Student: Which surface of the target, ribonuclease VapC from Nitrospirales, does this nanobody cover?

The target sequence is MNRPFLIDSDVLIDYLKGFDLACDLMETHIDRIGLSVITIAEIRAGIKGREEEQAFEQFLSAIPHYDVTRTIAEMGGDWVRQFGRSHGVEIPDALIAATAATHNLELKTLNTKHYPMIKDLAQAYQKS

The starting nanobody is EVQLVESGGGLVQTGGSLRLSCTASGSISSLFDMGWYRQVPGTQYELVAGIVTFSSPNYEDSVKGRFTISRDNAKNTLYLQMNSLKPEDTGMYYCAGKEFLRRVYSWGQGTQVTVSS

In silico complex, binder last:
């Protein structure tokens, strides 16, 4: 079985805005798509009105999402201690990485430099 | 799955206005990418105006400033307000939309717009 995807905020934003490479990724792999609750929070923080809110709720109803558990929180915190000064790793990205590790998910992101703890991470696609 | 039905076409003189409506059988909010397309018989379809929920509307250059796309989720309807109509705007107008995580657009059957000189 192919590993499920964990979709990072940058890829999800591109998808929601209709960017074709993000659409291709998401739509080709519909049965593998999932989100961290951290990513949900990041998108909701940018919602501009009721229409966007309703649309995002419709999207969320179609896919699984992953909570931040104590184990994930501890792992993410440890990675901030390890990589915070050297790589600028902050809590949101560390929790996303810990979610991916805990559930054996393939992280889909454009900001690979934010995830030094993830071995062999490649950009999900190139934007130009 | 989602059925789209256009209305509001007709015959109008140059400089006139029309408002096209597109009503969905299901919830229109599930169609995050919608648009109006037009075709003169024997030509290819062209996008006239598009709306993606999380982006600004976009318009074909020849209709900018004259046409306005909008949608009303409460009425389950997508609109195209067409002002300052020209004979070259004549054609069959189609509503199309794509659901989240679907590859294929749903299309209506079209509504005829005829602009007389």

Tutor: A mostly helical face, hydrophobic in the middle and charged at the rim. Numbering each chain sequentially, binder Phe54 in CDR2 and Phe100 and Leu101 in CDR3 cover a patch including target Tyr15, Leu16, Ala55 and Phe59. The structures and all shifts in binding are computed by a model, not measured.

Student: What happens in round one, with Phe54Val, Phe100Ile and Arg103Lys in the binder?

Tutor: Computed binding goes down sharply. The phenylalanines shared target Leu16 and Ala55, while Arg103 in CDR3 hydrogen-bonded to target Thr28. No reliable pose emerges. Smaller side chains may underfill the patch, but no single edit can be blamed.

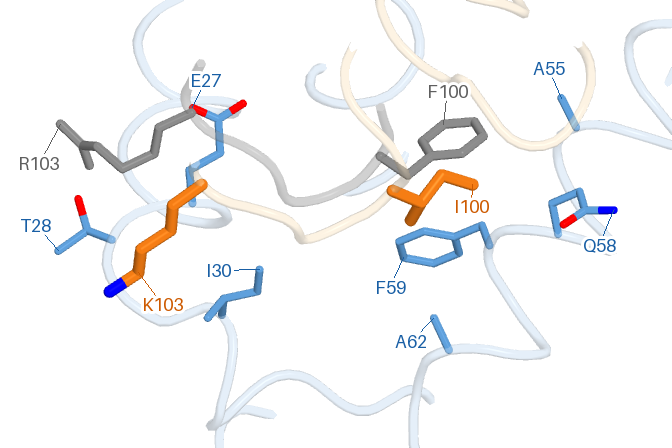
Phe100Ile and Arg103Lys near target Glu27, Thr28 and Phe59, with old side chains gray, new ones orange and target residues blue. Here and below, any dashes link polar atoms that lie close in one sampled model; a bond that most other predictions lack is treated as absent in the text.

Student: And Arg102Asn, in CDR3?

Tutor: It is predicted to impair binding. Both side chains only graze target Glu27, so the contacts don't explain the loss.

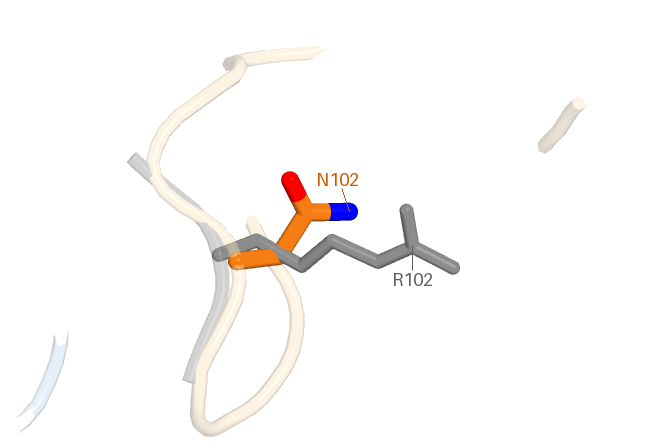
Arg102Asn, with no target residue near enough to draw.

Student: What about Phe54Lys with Phe100Tyr?

Tutor: They are predicted to diminish binding greatly, and the nanobody's placement becomes uncertain. Phe54 lay against target Leu16 and Phe56, and Phe100 against target Tyr15 and Phe59. Burying a charge or hydroxyl there is plausibly costly.

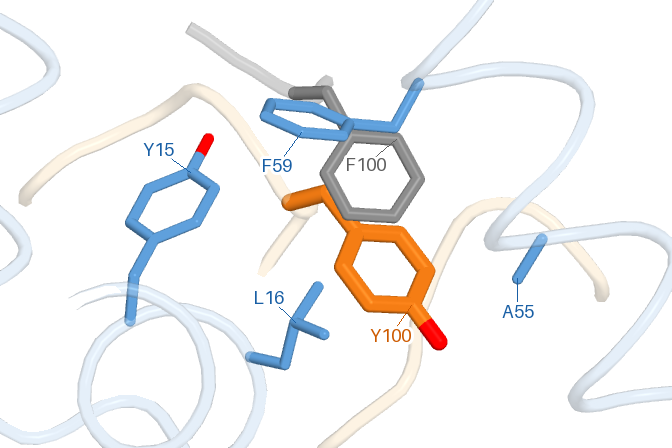
Phe100Tyr beside target Tyr15, Leu16, Ala55 and Phe59.

Student: Round four combines Phe54Tyr, Ser55Asn and Leu101Ile.

Tutor: Computed binding falls steeply, with no dependable structure to inspect. Ser55 in CDR2 only brushed target Lys17, whereas Leu101 nestled among target Tyr15, Met26, Ile30 and Phe59. Different branching at 101 or added polarity at 54 might disturb the fit.

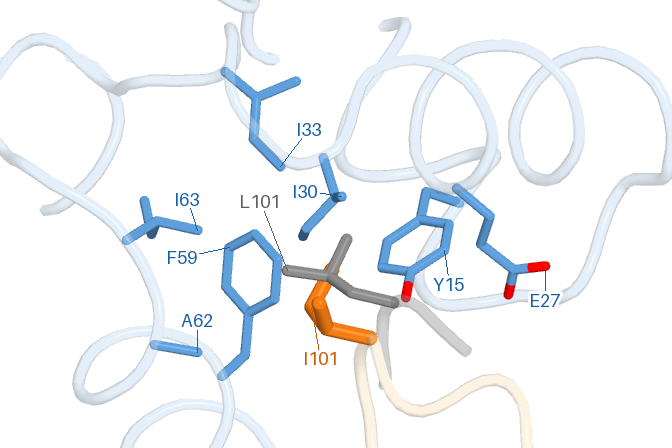
Leu101Ile among target Tyr15, Ile30 and Phe59.

Student: How do Thr53Val, Ser56Asp and Leu101Trp fare?

Tutor: They are predicted to improve binding, and all enter the working design. Trp101 keeps the backbone hydrogen bond to target Tyr15, reaches target Ile33, Ala62 and Ile63, and hydrogen-bonds to the backbone of target Phe59, although binder positions 32 and 101 lose their packing against Tyr15. In CDR2, Val53 keeps threonine's contacts, and position 56 has no steady partner before or after. Fuller filling of the hydrophobic pocket may explain the gain, but this round doesn't isolate it.

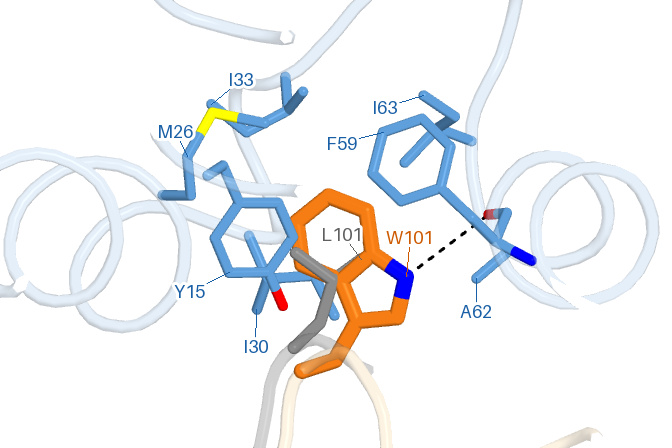
Leu101Trp among target Ile33, Phe59, Ala62 and Ile63.

Student: What follows from Phe32His, Phe100Val and Trp101Lys?

Tutor: A large drop in computed binding, without a trustworthy pose. Phe32 in CDR1 only skimmed the target, but Phe100 and Trp101 both pressed against target Phe59. Shrinking one and charging the other probably suits that oily surface poorly.

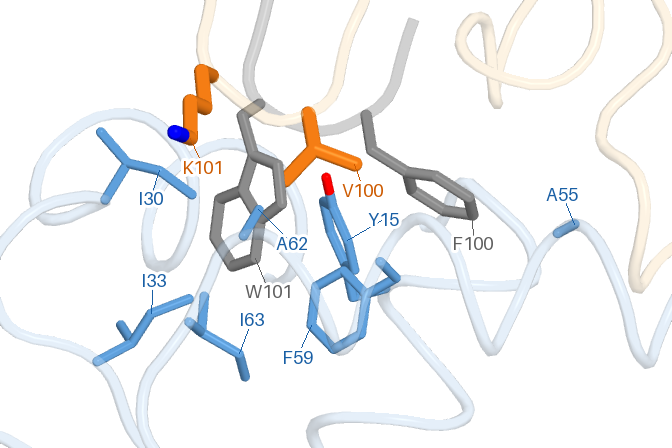
Trp101Lys and Phe100Val near target Tyr15, Ile30 and Phe59.

Student: Round seven is Asp33Lys, in CDR1.

Tutor: Computed binding goes up, and the working design takes the edit. Asp33 had no lasting contact, while Lys33 forms a salt bridge with target Asp20 and a hydrogen bond to the backbone of target Gly18. Binder Trp101 also settles against target Tyr15. The gain could reflect these contacts or the removal of a negative charge near Asp20.

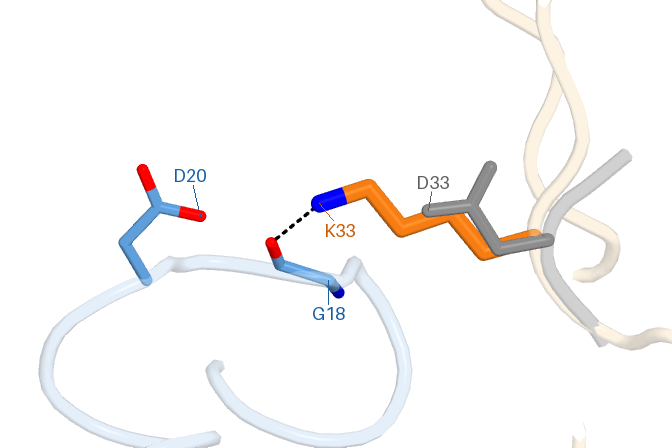
Asp33Lys beside target Gly18 and Asp20.

Student: What does the reversal Trp101Leu do?

Tutor: It is predicted to diminish binding, so Trp101 stays. Leucine gives up target Ala62, Ile63 and the hydrogen bond to Phe59, and binder Lys33 loses its bond to target Gly18. New packing by binder Phe32, Phe54 and Phe100 apparently doesn't compensate, suggesting that tryptophan's reach helps in this setting.

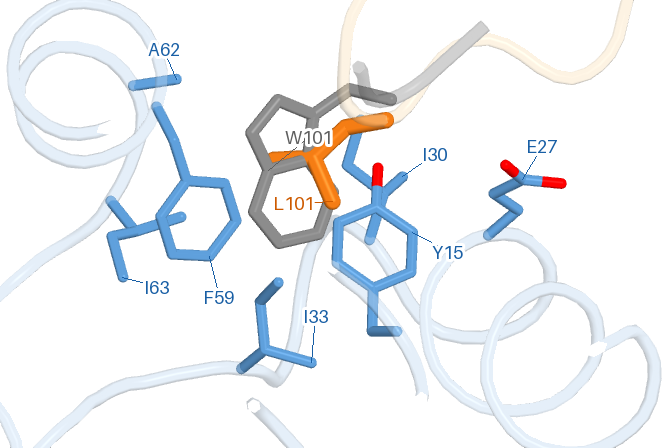
Trp101Leu among target Phe59, Ala62 and Ile63.

Student: And Arg102Tyr with Arg103Ala?

Tutor: Computed binding goes down. Position 102 still just brushes target Glu27, while Ala103 loses arginine's packing there and its hydrogen bond to target Thr28. Removing positive charges beside an acidic helix may contribute.

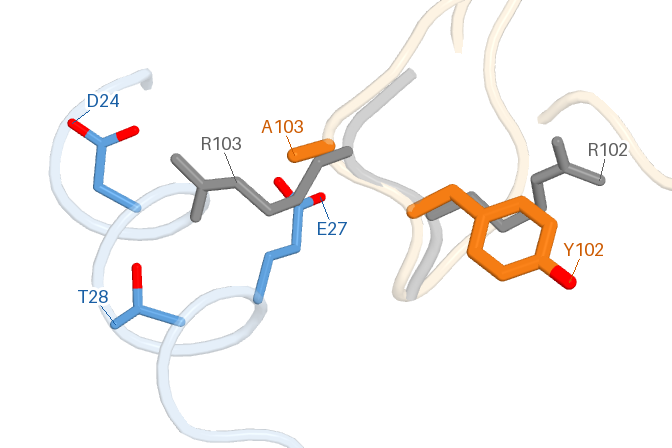
Arg103Ala and Arg102Tyr near target Asp24, Glu27 and Thr28.

Student: Round ten brings Phe54Tyr, Phe100Met and Arg102Phe.

Tutor: Together they are predicted to impair binding. Tyr54 gains target Lys17 and a hydrogen bond to the backbone of target Glu52, but leaves Ala55 and Phe56. Met100 trades target Leu16 for Gln58, and Phe102 remains peripheral. The salt bridge from framework Arg71 to target Glu51 disappears too. The new contacts seem not to repay the losses.

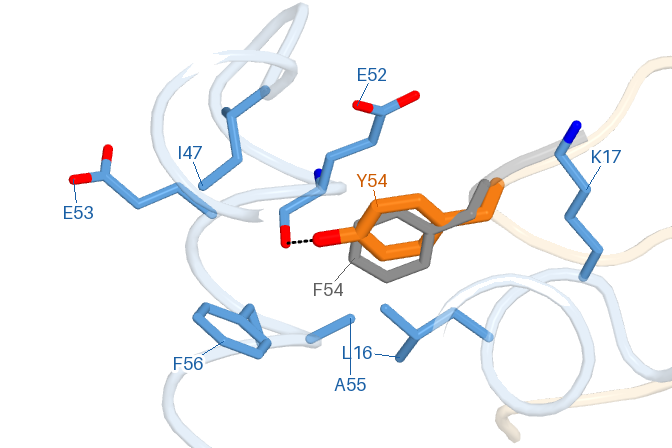
Phe54Tyr among target Leu16, Lys17, Glu52 and Phe56.

Student: What about Phe54Trp, Ser55Phe and Trp101Phe?

Tutor: Computed binding drops a long way, and the complex cannot be modelled confidently. Phe54 already fitted against target Leu16 and Phe56, so extra bulk in CDR2 may crowd that site. Phe101 also lacks the ring NH that tryptophan can offer the backbone of target Phe59.

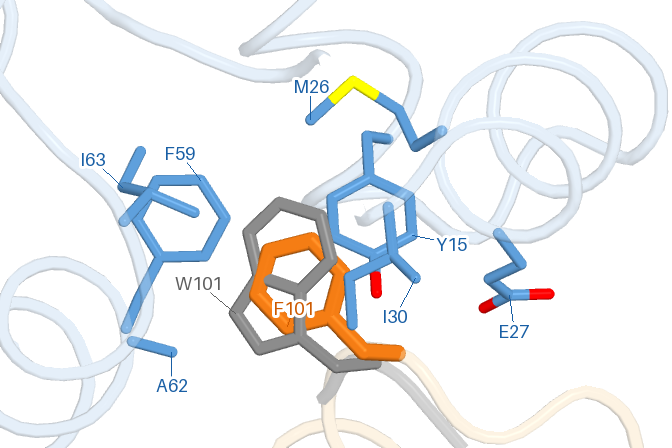
Trp101Phe near target Met26, Ile30 and Phe59.

Student: Round twelve pairs Phe32Leu with Trp101Leu.

Tutor: The pair is predicted to boost binding, and both join the working design. Leu32 rests against target Tyr15 and Leu16, which phenylalanine only grazed, while Leu101 again gives up target Ala62 and Ile63. Binder Ser29 and Asn73 pick up target Gln54, though binder Val53 loses target Glu51 and Phe100 loses target Leu16. Trp101Leu alone hurt the same design, so Phe32Leu makes the difference, perhaps by letting the nanobody reseat. Leu32 with Trp101 is untested.

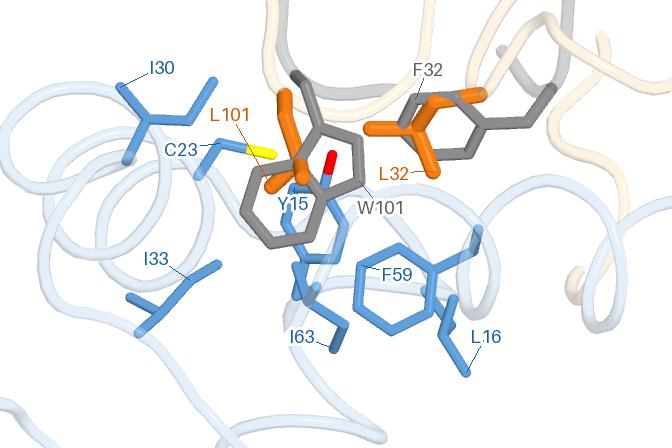
Trp101Leu and Phe32Leu near target Tyr15, Leu16 and Phe59.

Student: How about Ser29Phe, Phe54Pro and Arg103Gly?

Tutor: They are predicted to impair binding severely, leaving no credible pose. Ser29 in CDR1 touched target Gln54, Phe54 covered target Leu16 and Phe56, and Arg103 paired with target Asp24 and Thr28. Proline and glycine cannot readily replace those contacts and may also reshape the loops.

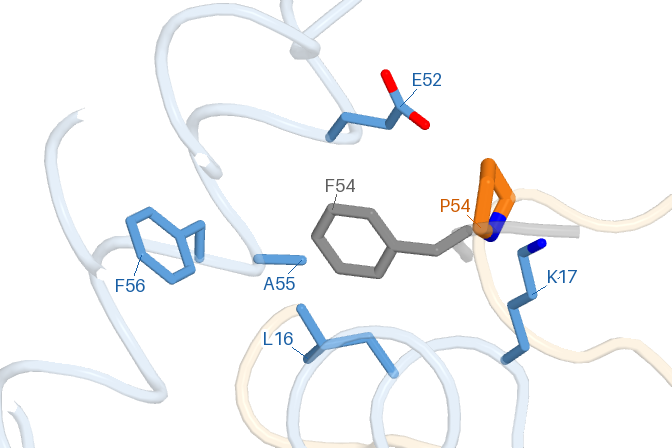
Phe54Pro beside target Leu16, Ala55 and Phe56.

Student: What does Lys33Tyr do?

Tutor: Computed binding holds about level, and the working design keeps lysine. Tyr33 has no steady contact, losing both target Gly18 and Asp20. That suggests round seven's gain owed more to removing aspartate than to forming a salt bridge.

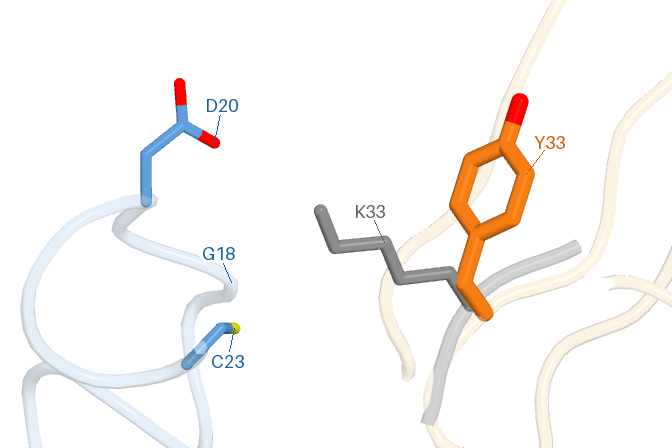
Lys33Tyr near target Gly18, Asp20 and Cys23.

Student: And Phe100Val with Leu101Met?

Tutor: Computed binding goes down heavily. Val100 retains target Phe59 but loses Tyr15 and Ala55, Met101 loses target Met26, and binder Phe54 slips off target Phe56. Thinner hydrophobic packing is the likely cause.

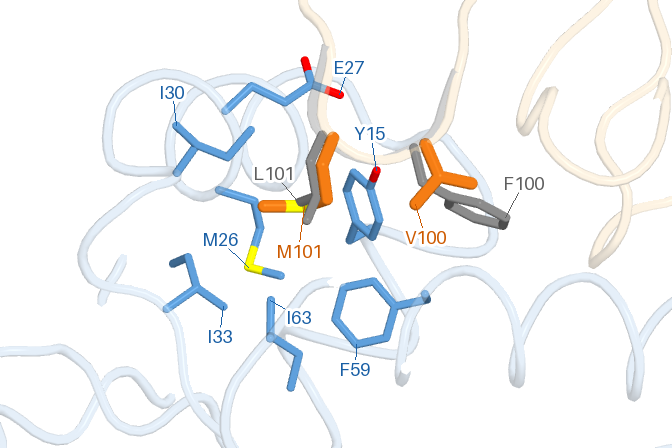
Leu101Met and Phe100Val among target Tyr15, Met26 and Phe59.

Student: Round sixteen is Lys98Tyr, in CDR3.

Tutor: It is predicted to diminish binding greatly. Tyrosine touches and hydrogen-bonds to target Glu27, but lysine's salt bridge to it is gone. Binder Asn73, Leu101 and Arg103 also lose contacts, with target Gln54, Met26 and Thr28 respectively. Here the charge appears to matter, and Lys98 stays.

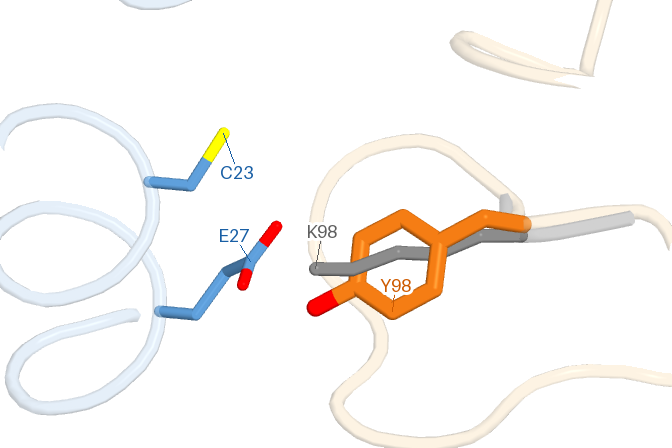
Lys98Tyr beside target Cys23 and Glu27.

Student: Which design is best overall?

Tutor: The working design from round twelve, with predicted binding far better than the start. It carries Phe32Leu, Asp33Lys, Thr53Val and Ser56Asp, with position 101 back at leucine.

Its sequence is EVQLVESGGGLVQTGGSLRLSCTASGSISSLLKMGWYRQVPGTQYELVAGIVVFSDPNYEDSVKGRFTISRDNAKNTLYLQMNSLKPEDTGMYYCAGKEFLRRVYSWGQGTQVTVSS

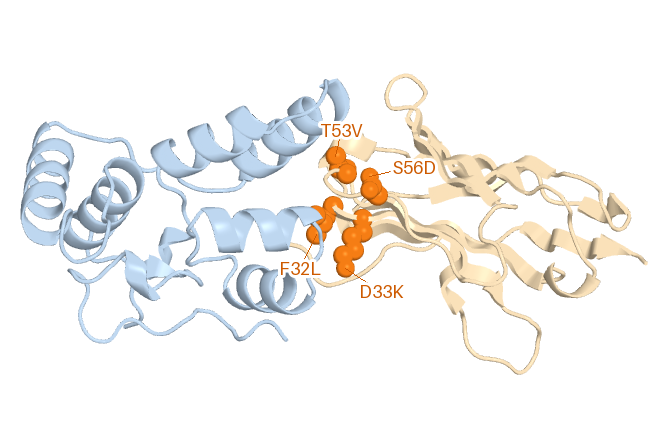
The whole final complex, target pale blue and binder pale orange, with side chains that differ from the start as orange spheres.

Student: So what does this target want from a binder?

Tutor: The predictions favor a fitted hydrophobic center: binder Phe54 against target Leu16 and Phe56, Phe100 over target Tyr15 and Phe59, and Leu101 in the pocket by target Ile30, partnered by binder Leu32. With phenylalanine at 32, tryptophan does better than leucine at 101. At the acidic rim they favor binder Lys98 facing target Glu27, arginine at 102 and probably 103, and lysine or tyrosine over aspartate at 33.

They disfavor trading Lys98 for a neutral tyrosine, and putting charges in the hydrophobic center or shrinking its phenylalanines, though the evidence for those central changes comes only from combined edits.